A tryptophan on one of the target's strands lay at the heart of this site, with a proline from a neighboring helix close by and a phenylalanine-rich N-terminal tail off to one side. The target was an Nmd3 N-terminal domain-containing protein from the Patescibacteria group, possibly just one domain of it, and the binder was a 65-residue minibinder. All structures and binding outcomes here were predicted computationally, and none was measured in an assay.

Target sequence: MRNFFEKTSWPFPGSKKETTEFGKAKRDISVCEKCGAAFWQKSWHRRLEDIPDYEKENTHSGICPACQMIADNRYEGEIIIENVPEEKKGEIENLIGNFSETAFREDPMDRIISIQTVAKGMLRVLTTENQMAQQLAKKIKKTFKGKVSLTHSRRESTLRAKIILP

Starting binder sequence: GKITEEEMEEIVKKFKEAYDRVLEIADDLRKAGLLTEDEAMEIYYRAYRARKQFRRIVREWEKQQ

Structure prediction before any mutation:
Amino acid sequence: MRNFFEKTSWPFPGSKKETTEFGKAKRDISVCEKCGAAFWQKSWHRRLEDIPDYEKENTHSGICPACQMIADNRYEGEIIIENVPEEKKGEIENLIGNFSETAFREDPMDRIISIQTVAKGMLRVLTTENQMAQQLAKKIKKTFKGKVSLTHSRRESTLRAKIILP
Amino acid sequence: GKITEEEMEEIVKKFKEAYDRVLEIADDLRKAGLLTEDEAMEIYYRAYRARKQFRRIVREWEKQQ
């Protein structure tokens, strides 16, 4: 079996892997002035400081899509968690926080927008990217043994997960 | 699907070329003043998401070989 997308190790998440996988891009650097994320070498990087100084000569600043989505409360992933026992709320929030940190390191465009208690025993989690909702729902199901249902809206490009805890 | 490794290799090549062209077009439009930096970043983001999905599809195909 041929591996068409090799994984390589690199001190900066994604940059060397993307250079190997899709070839080298000769492009200006686009940097988000809100979060510091940069589009360089055909990929999003967590921050400009992860990019060698000699490549920073042609930098352009703006507001990245993730920060725009957070500011506008636009989301493509939603998770509703029901039957949350008060004593488990902290554990669930910690799991979401750890997921958020891992997702951001892998792709700075993958954000948790908000975690809200919307009713007693009910949490609502919003994500910038729709597959994040599915991935997080799977982790919550695995840890807390809930039942998960998924709905995908093609019109909105939104994935909605509902998790009912036992 | 039933496609050969050679056929998948060609599809991957076509996708890589398309990805490069989308990024290049967005950059050209930004330099021409037809896109703001924010709008160009939106195109980079959407192309990048398409690439992540394509990579998933290829990896699922690889598991079936």

In the starting model, the binder's first helix ran from the target's tail toward target Phe39 and Lys42, while its second helix crossed target Trp44 and Pro65 and returned to the tail. Each step mutated the current lead, initially this design, and was compared with it. Mutations always refer to the binder.

## Step 1: Arg56Ser

Our calculations indicated that Arg56Ser was neutral toward complex formation. Arg56, on the second helix, had rested against target Gln131, whereas the short serine found no lasting partner. That contact appeared dispensable, and the lead stayed as it was.

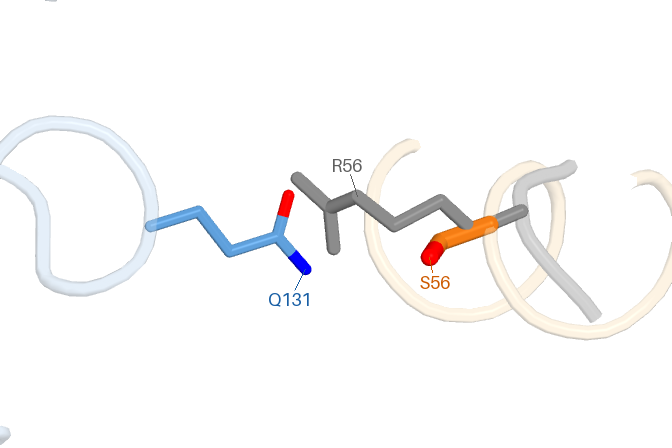
Arg56Ser beside target Gln131, with the old side chain in gray, the new one in orange and the target in blue. The close-ups each come from a single predicted structure, whose polar contacts are dashed; some don't hold up in repeat predictions, and the text doesn't count them.

## Step 2: Glu62Asn

The Glu62Asn variant seemed, by prediction, to bind about as strongly as the current lead. Near the binder's C-terminus, Glu62 had touched target Met1 and Phe4 and hydrogen-bonded to the Phe4 backbone. Asparagine kept none of this, suggesting that these tail contacts contributed little. It was not retained.

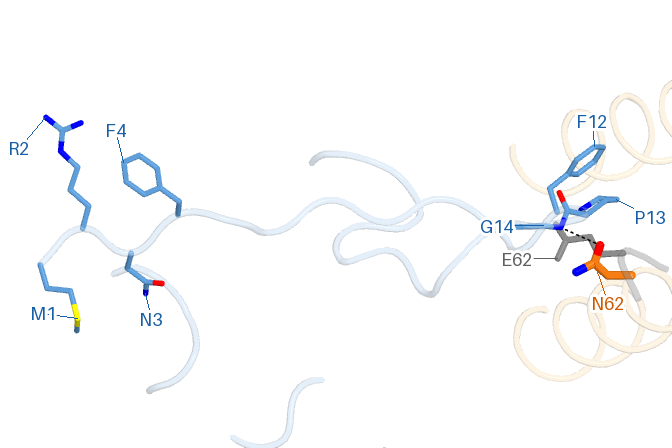
Glu62Asn with the target's tail, including Met1 and Phe4.

## Step 3: Leu23Ile, Glu24Asp and Arg30Ile

Together, Leu23Ile, Glu24Asp and Arg30Ile were very harmful to predicted binding and were discarded. On the first helix, Leu23 had nestled against target Phe39 and Lys42, Glu24 had grazed target Arg27, and Arg30 had paired with target Asp28 while lying against His60. The variant could not be placed reliably, so its contacts were unknown. Losing the salt bridge or introducing two β-branched residues into a helix might have been responsible.

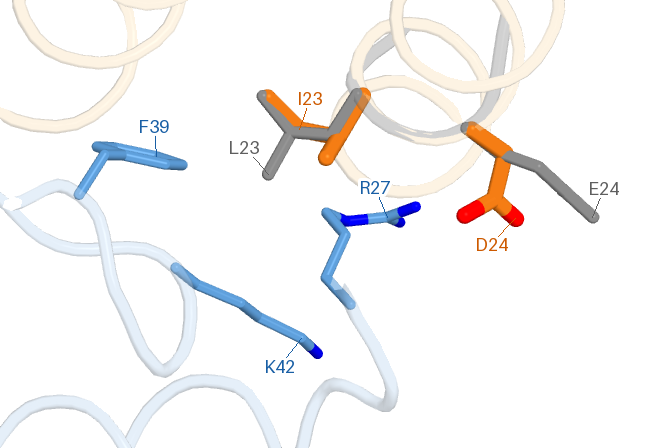
Leu23Ile and Glu24Asp laid onto the earlier design's pose, with target Arg27, Phe39 and Lys42.

## Step 4: Glu42Trp

Glu42Trp strengthened modelled binding and gave a new lead. Glu42, on the second helix, had only brushed target Pro65. Tryptophan spread across target Pro65, Met69 and Arg74, and both touched and hydrogen-bonded to Gln68. The indole probably suited this patch because it offers a broad nonpolar face together with a hydrogen-bond donor.

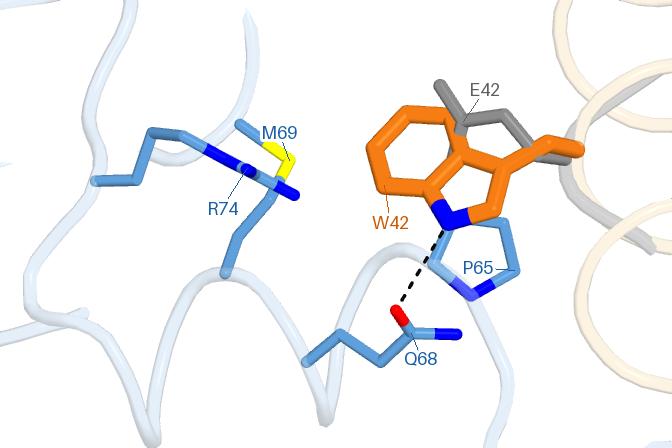
Glu42Trp with target Pro65, Gln68, Met69 and Arg74.

## Step 5: Lys13Glu and Lys16Leu

With Lys13Glu and Lys16Leu, the binder was expected to be an essentially unchanged partner. Position 13 on the first helix engaged the target with neither side chain, and leucine gave up the contact Lys16 had made with target Phe5. Neither lysine seemed important, and the pair was set aside.

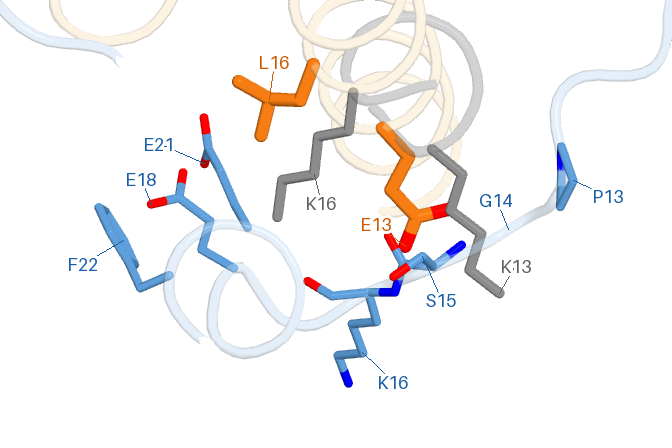
Lys16Leu and Lys13Glu near target Pro13, Glu18, Glu21 and Phe22.

## Step 6: Leu23Gln and Asp27Asn

Leu23Gln with Asp27Asn registered little computed change from the current lead, which stood. Glutamine still lay against target Phe39 and Lys42, so position 23 apparently did not require a purely hydrophobic residue. Asn27 lost the aspartate's salt bridge to target Arg27 and merely skimmed target Asp28, at no evident net cost.

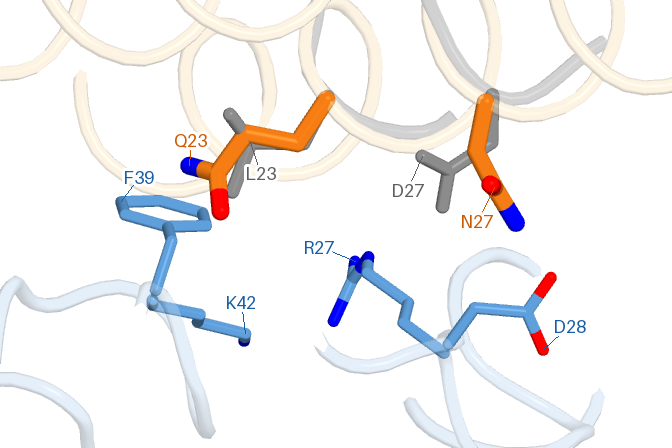
Leu23Gln and Asp27Asn with target Arg27, Asp28, Phe39 and Lys42.

## Step 7: Lys13Glu and Asp38Asn

Our calculations indicated that Lys13Glu with Asp38Asn favored complex formation, and both were carried forward. Glu13 again stayed clear of the target. On the second helix, Asn38 hydrogen-bonded to the backbone of target Ile63, as aspartate had. The contacts did not explain the gain, although Lys13Glu's presence in the neutral step 5 pointed toward position 38.

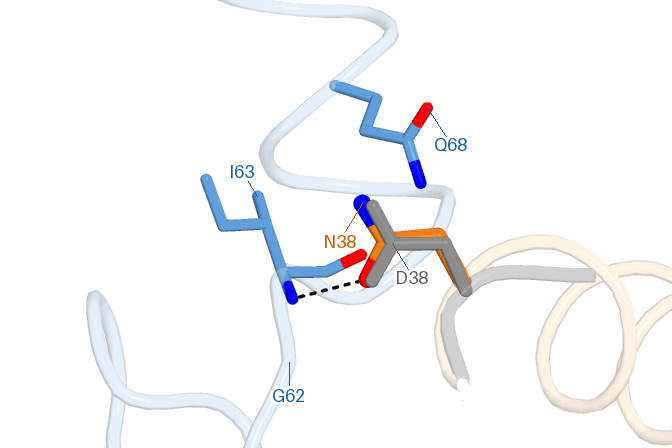
Asp38Asn with target Gly62, Ile63 and Gln68.

## Step 8: Glu24Asp

The Glu24Asp variant appeared in the model to bind about as well as the current lead and was not kept. Aspartate turned a glancing contact with target Arg27 into a salt bridge, but such pairs often gain little when exposed to water. Its harmlessness here shifted suspicion for step 3 toward the two isoleucines.

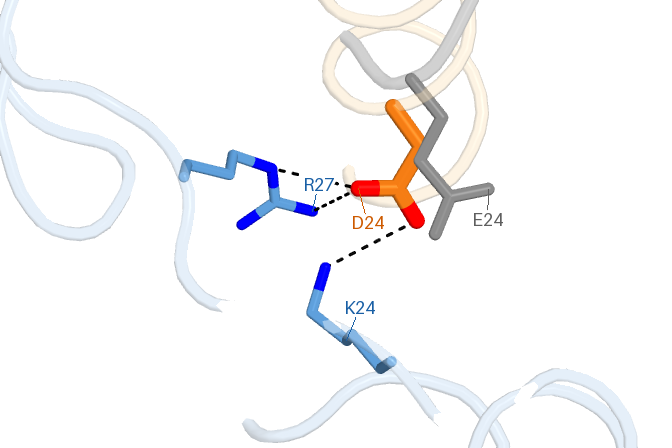
Glu24Asp with target Lys24 and Arg27.

## Step 9: Glu62Met

For predicted binding, Glu62Met was inconsequential, and the lead was unchanged. Methionine gave up the backbone hydrogen bond to target Phe4 and settled among target Phe4, Pro11 and Phe12. Binder Met8 and Glu9 also exchanged target Phe4 for Phe12, suggesting a pliable tail with several comparable arrangements.

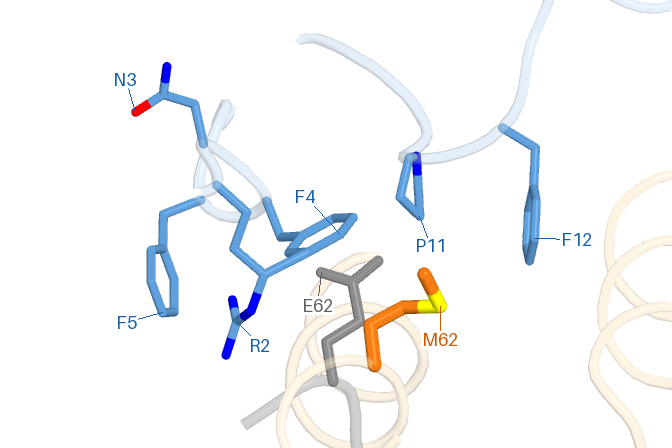
Glu62Met with target Phe4, Pro11 and Phe12.

## Step 10: Phe15Ser, Glu24Tyr and Val58Leu

Phe15Ser, Glu24Tyr and Val58Leu together weakened modelled binding and were dropped. Phe15, on the first helix, had met target Phe12, while serine only grazed Phe5. Leu58 kept target Phe4 but lost Phe5. Tyr24 reached target Phe22 and Gly23, hydrogen-bonding to the latter's backbone, and the binder shifted on the target. Removing the phenylalanine may have cost hydrophobic support, but no mutation was isolated.

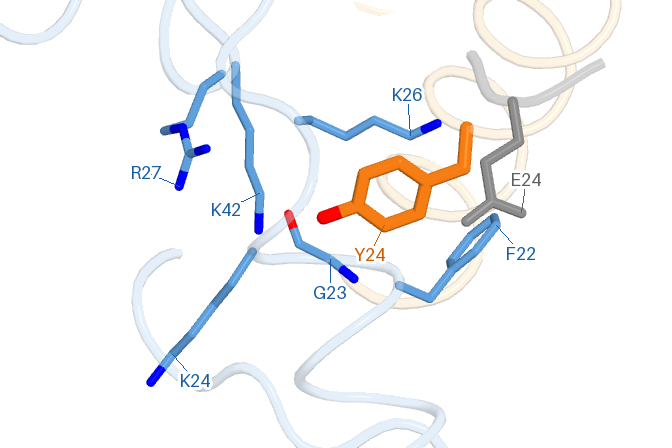
Glu24Tyr with target Phe22, Gly23 and Arg27.

## Step 11: Asn38Asp

With Asn38Asp, the binder was expected to be a looser partner, so asparagine stayed. This reversion retained Glu13, thereby supporting Asn38 as the source of the gain in step 7. Both side chains hydrogen-bonded to the backbone of target Ile63. A neutral amide may simply be cheaper to withdraw from water than a carboxylate, and it can donate as well as accept hydrogen bonds.

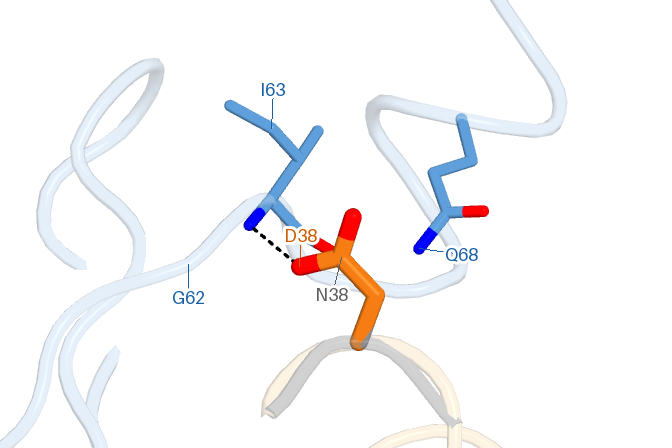
Asn38Asp with target Gly62, Ile63 and Gln68.

## Step 12: Glu37Asp and Tyr45Asp

Glu37Asp with Tyr45Asp was a computed regression from the current lead and was not adopted. On the second helix, the shorter Asp37 hydrogen-bonded to target His60 instead of Ser30. Asp45 kept the tyrosine's neighbors, target Pro65 and Met109, and gained a hydrogen bond to Trp44. Placing a charge on that largely nonpolar surface was plausibly costly, though either mutation could have contributed.

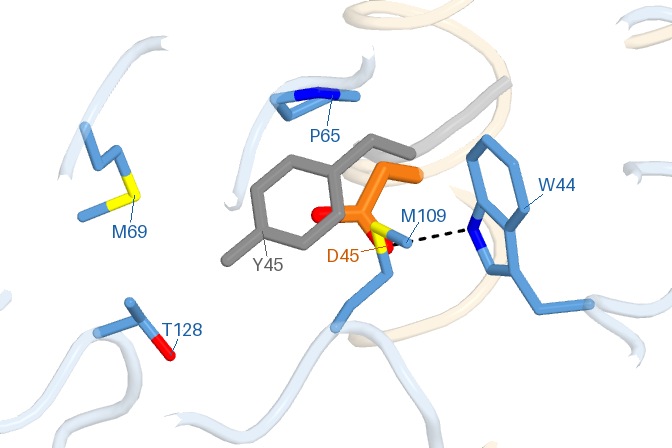
Tyr45Asp with target Trp44, Pro65 and Met109.

## Step 13: Lys31Arg, Tyr44Phe and Arg51Val

Our calculations indicated that Lys31Arg, Tyr44Phe and Arg51Val jointly favored complex formation, making this the new lead. Arg31 remained marginal, near target Lys26 and Asp28, and Phe44 met target Phe39 as tyrosine had. Arg51 had touched target Phe12 and hydrogen-bonded to Ser43 and the Lys42 backbone, whereas valine lay against target Trp10. Binder Tyr45 also picked up target Met69. A less polar second-helix face may have helped, but the credit belonged to the trio.

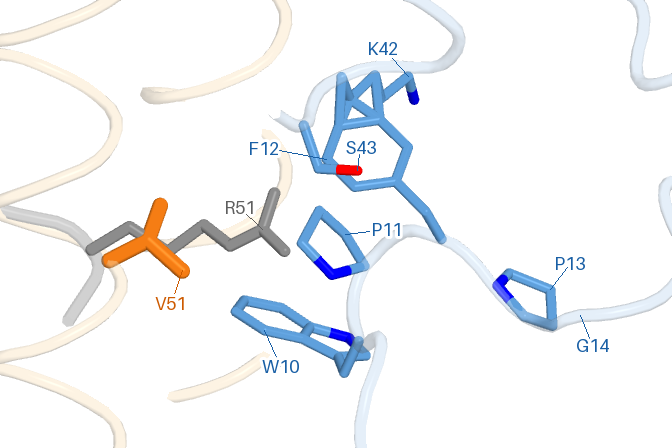
Arg51Val with target Trp10, Phe12, Lys42 and Ser43.

## Step 14: Glu37Ile and Glu62Thr

The variant carrying Glu37Ile and Glu62Thr was predicted to bind about as strongly as the current lead, which was retained. Isoleucine lost the hydrogen bond to target Ser30 but covered Ser30, His60, Ser61 and Gly62, perhaps compensating through nonpolar contact. Of the glutamate's tail contacts, Thr62 kept only target Met1.

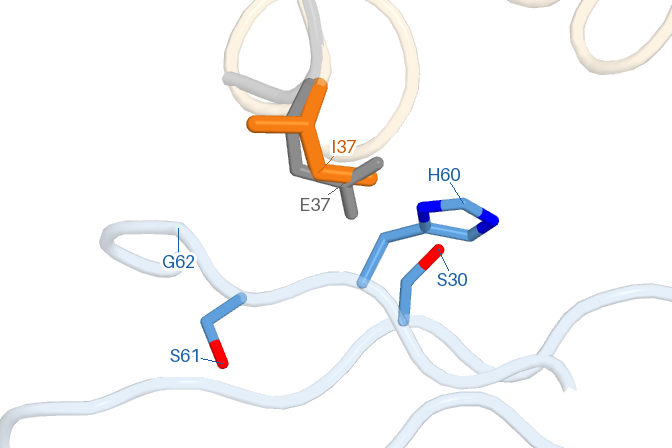
Glu37Ile with target Ser30, His60, Ser61 and Gly62.

## Step 15: Glu37Asp and Arg46Ala

Glu37Asp with Arg46Ala was severely harmful to modelled binding and was rejected. Asp37 held neither target Ser30 nor His60, and Ala46 lost the arginine's faint contact with target Glu76. Both variants containing Asp37 had now fared worse, hinting that a short, charged residue suited this strand surface poorly. It was never tested alone, however, and Arg46 might have supplied useful positive charge.

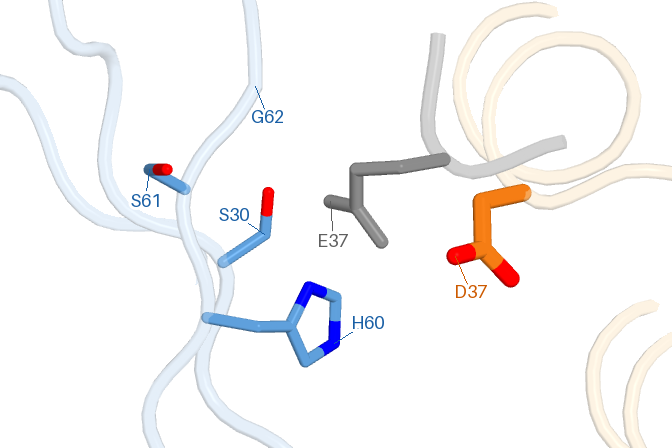
Glu37Asp with target Ser30, His60, Ser61 and Gly62.

## Step 16: Glu24Val and Arg31Trp

Glu24Val and Arg31Trp weakened predicted binding and were left behind. Valine traded a slight contact with target Arg27 for one with Phe22, while tryptophan lost the arginine's marginal contacts and found no others. The salt bridge from binder Asp27 to target Arg27 also vanished, but that had been tolerated before, so the contacts offered no clear explanation.

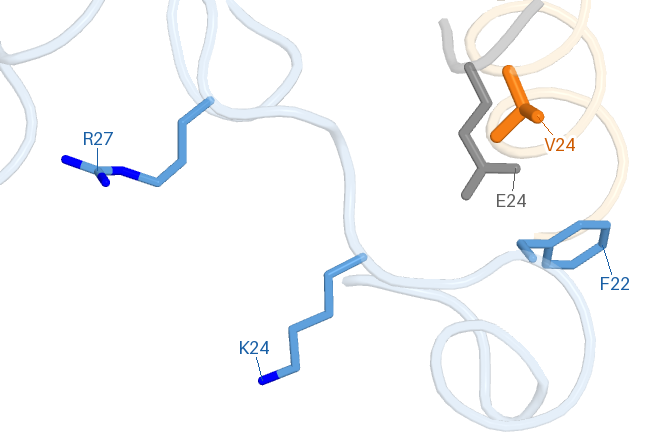
Glu24Val with target Phe22, Lys24 and Arg27.

## Step 17: Tyr45Phe

With Tyr45Phe, the binder was expected to hold the target less tightly, and tyrosine was kept. Phenylalanine preserved the contacts with target Pro65, Met69 and Met109 and added Trp44. Farther away, binder Leu23 lost target Phe39, and binder Arg30 lost Ser30 and His60. The hydroxyl evidently mattered, though it had shown no hydrogen bond to the target that would explain why.

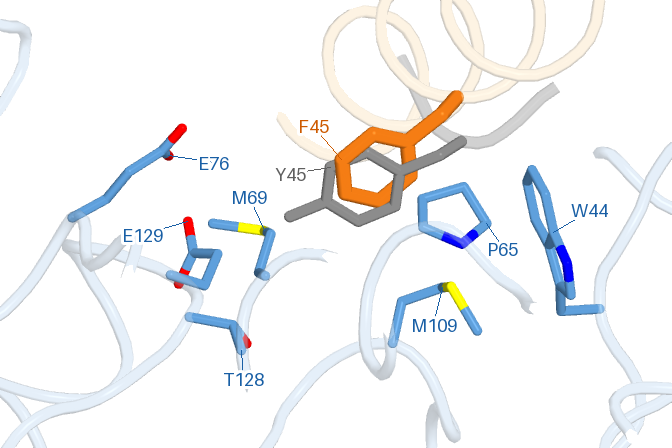
Tyr45Phe with target Trp44, Pro65, Met69 and Met109.

## Step 18: Glu5Lys, Met41Lys and Glu62Ala

Glu5Lys, Met41Lys and Glu62Ala made for a large computed regression, with the binder repositioned, and were discarded. Met41 had been enclosed by target Ser30, Val31, Trp44, Gly62, Cys64 and Pro65. Lysine kept only Pro65 and hydrogen-bonded to the Ile63 backbone. Lys5 lost the glutamate's hydrogen bond to the target Arg2 backbone, and Ala62 touched only target Pro11. Since position 62 had been forgiving, a charge in the methionine's pocket was the likeliest cause, though unproven.

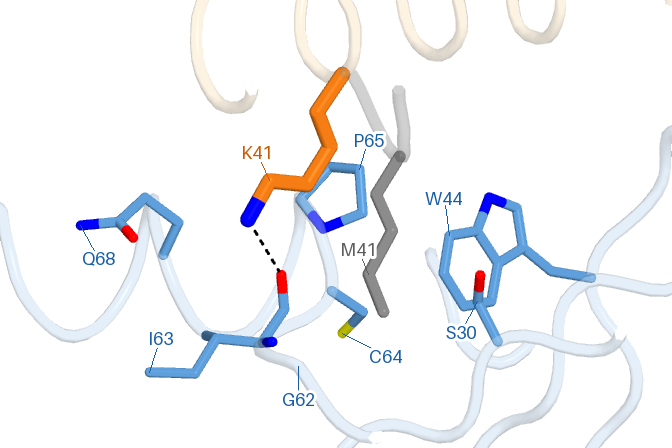
Met41Lys with target Ser30, Trp44, Gly62, Ile63, Cys64 and Pro65.

## What this target wants from a binder

The best design was the lead from step 13, carrying Lys13Glu, Lys31Arg, Asp38Asn, Glu42Trp, Tyr44Phe and Arg51Val. It was predicted to bind far better than the starting design, with a confidently modelled interface.

Final binder sequence: GKITEEEMEEIVEKFKEAYDRVLEIADDLRRAGLLTENEAMWIFYRAYRAVKQFRRIVREWEKQQ

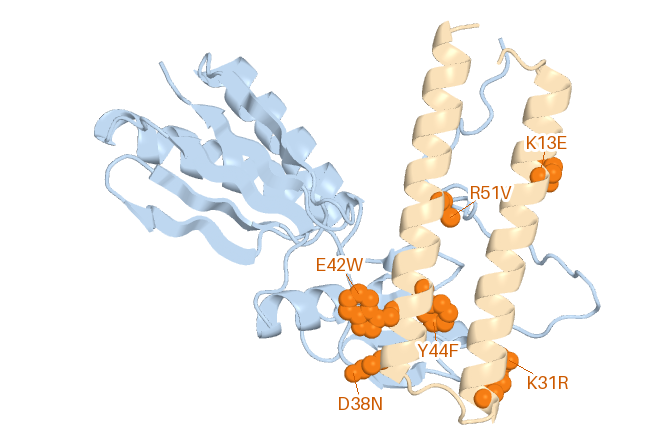
The whole final complex, with the target in pale blue, the binder in pale orange and side chains that differ from the start as orange spheres.

The predictions favored an interface centered on the binder's second helix. The clearest preferences were for tryptophan at 42, over target Pro65, Gln68, Met69 and Arg74; neutral asparagine at 38, beside the target Ile63 backbone; and tyrosine at 45, against target Pro65 and Met109. Evidence from combined mutations supported methionine at 41 in the pocket by target Trp44, glutamate or isoleucine at 37, and nonpolar residues at 44 and 51, facing target Phe39 and Trp10. Binder Tyr48 against target Trp44, and the salt bridges from binder Arg49 and Lys52 to the target's acidic residues, were present but untested.

Binder positions 56 and 62 were permissive, and an added salt bridge at 24 brought no predicted gain. The predictions argued against aspartate at 38 and phenylalanine at 45 and, less directly, against charge at 41 or 45, aspartate at 37, and paired isoleucines at 23 and 30.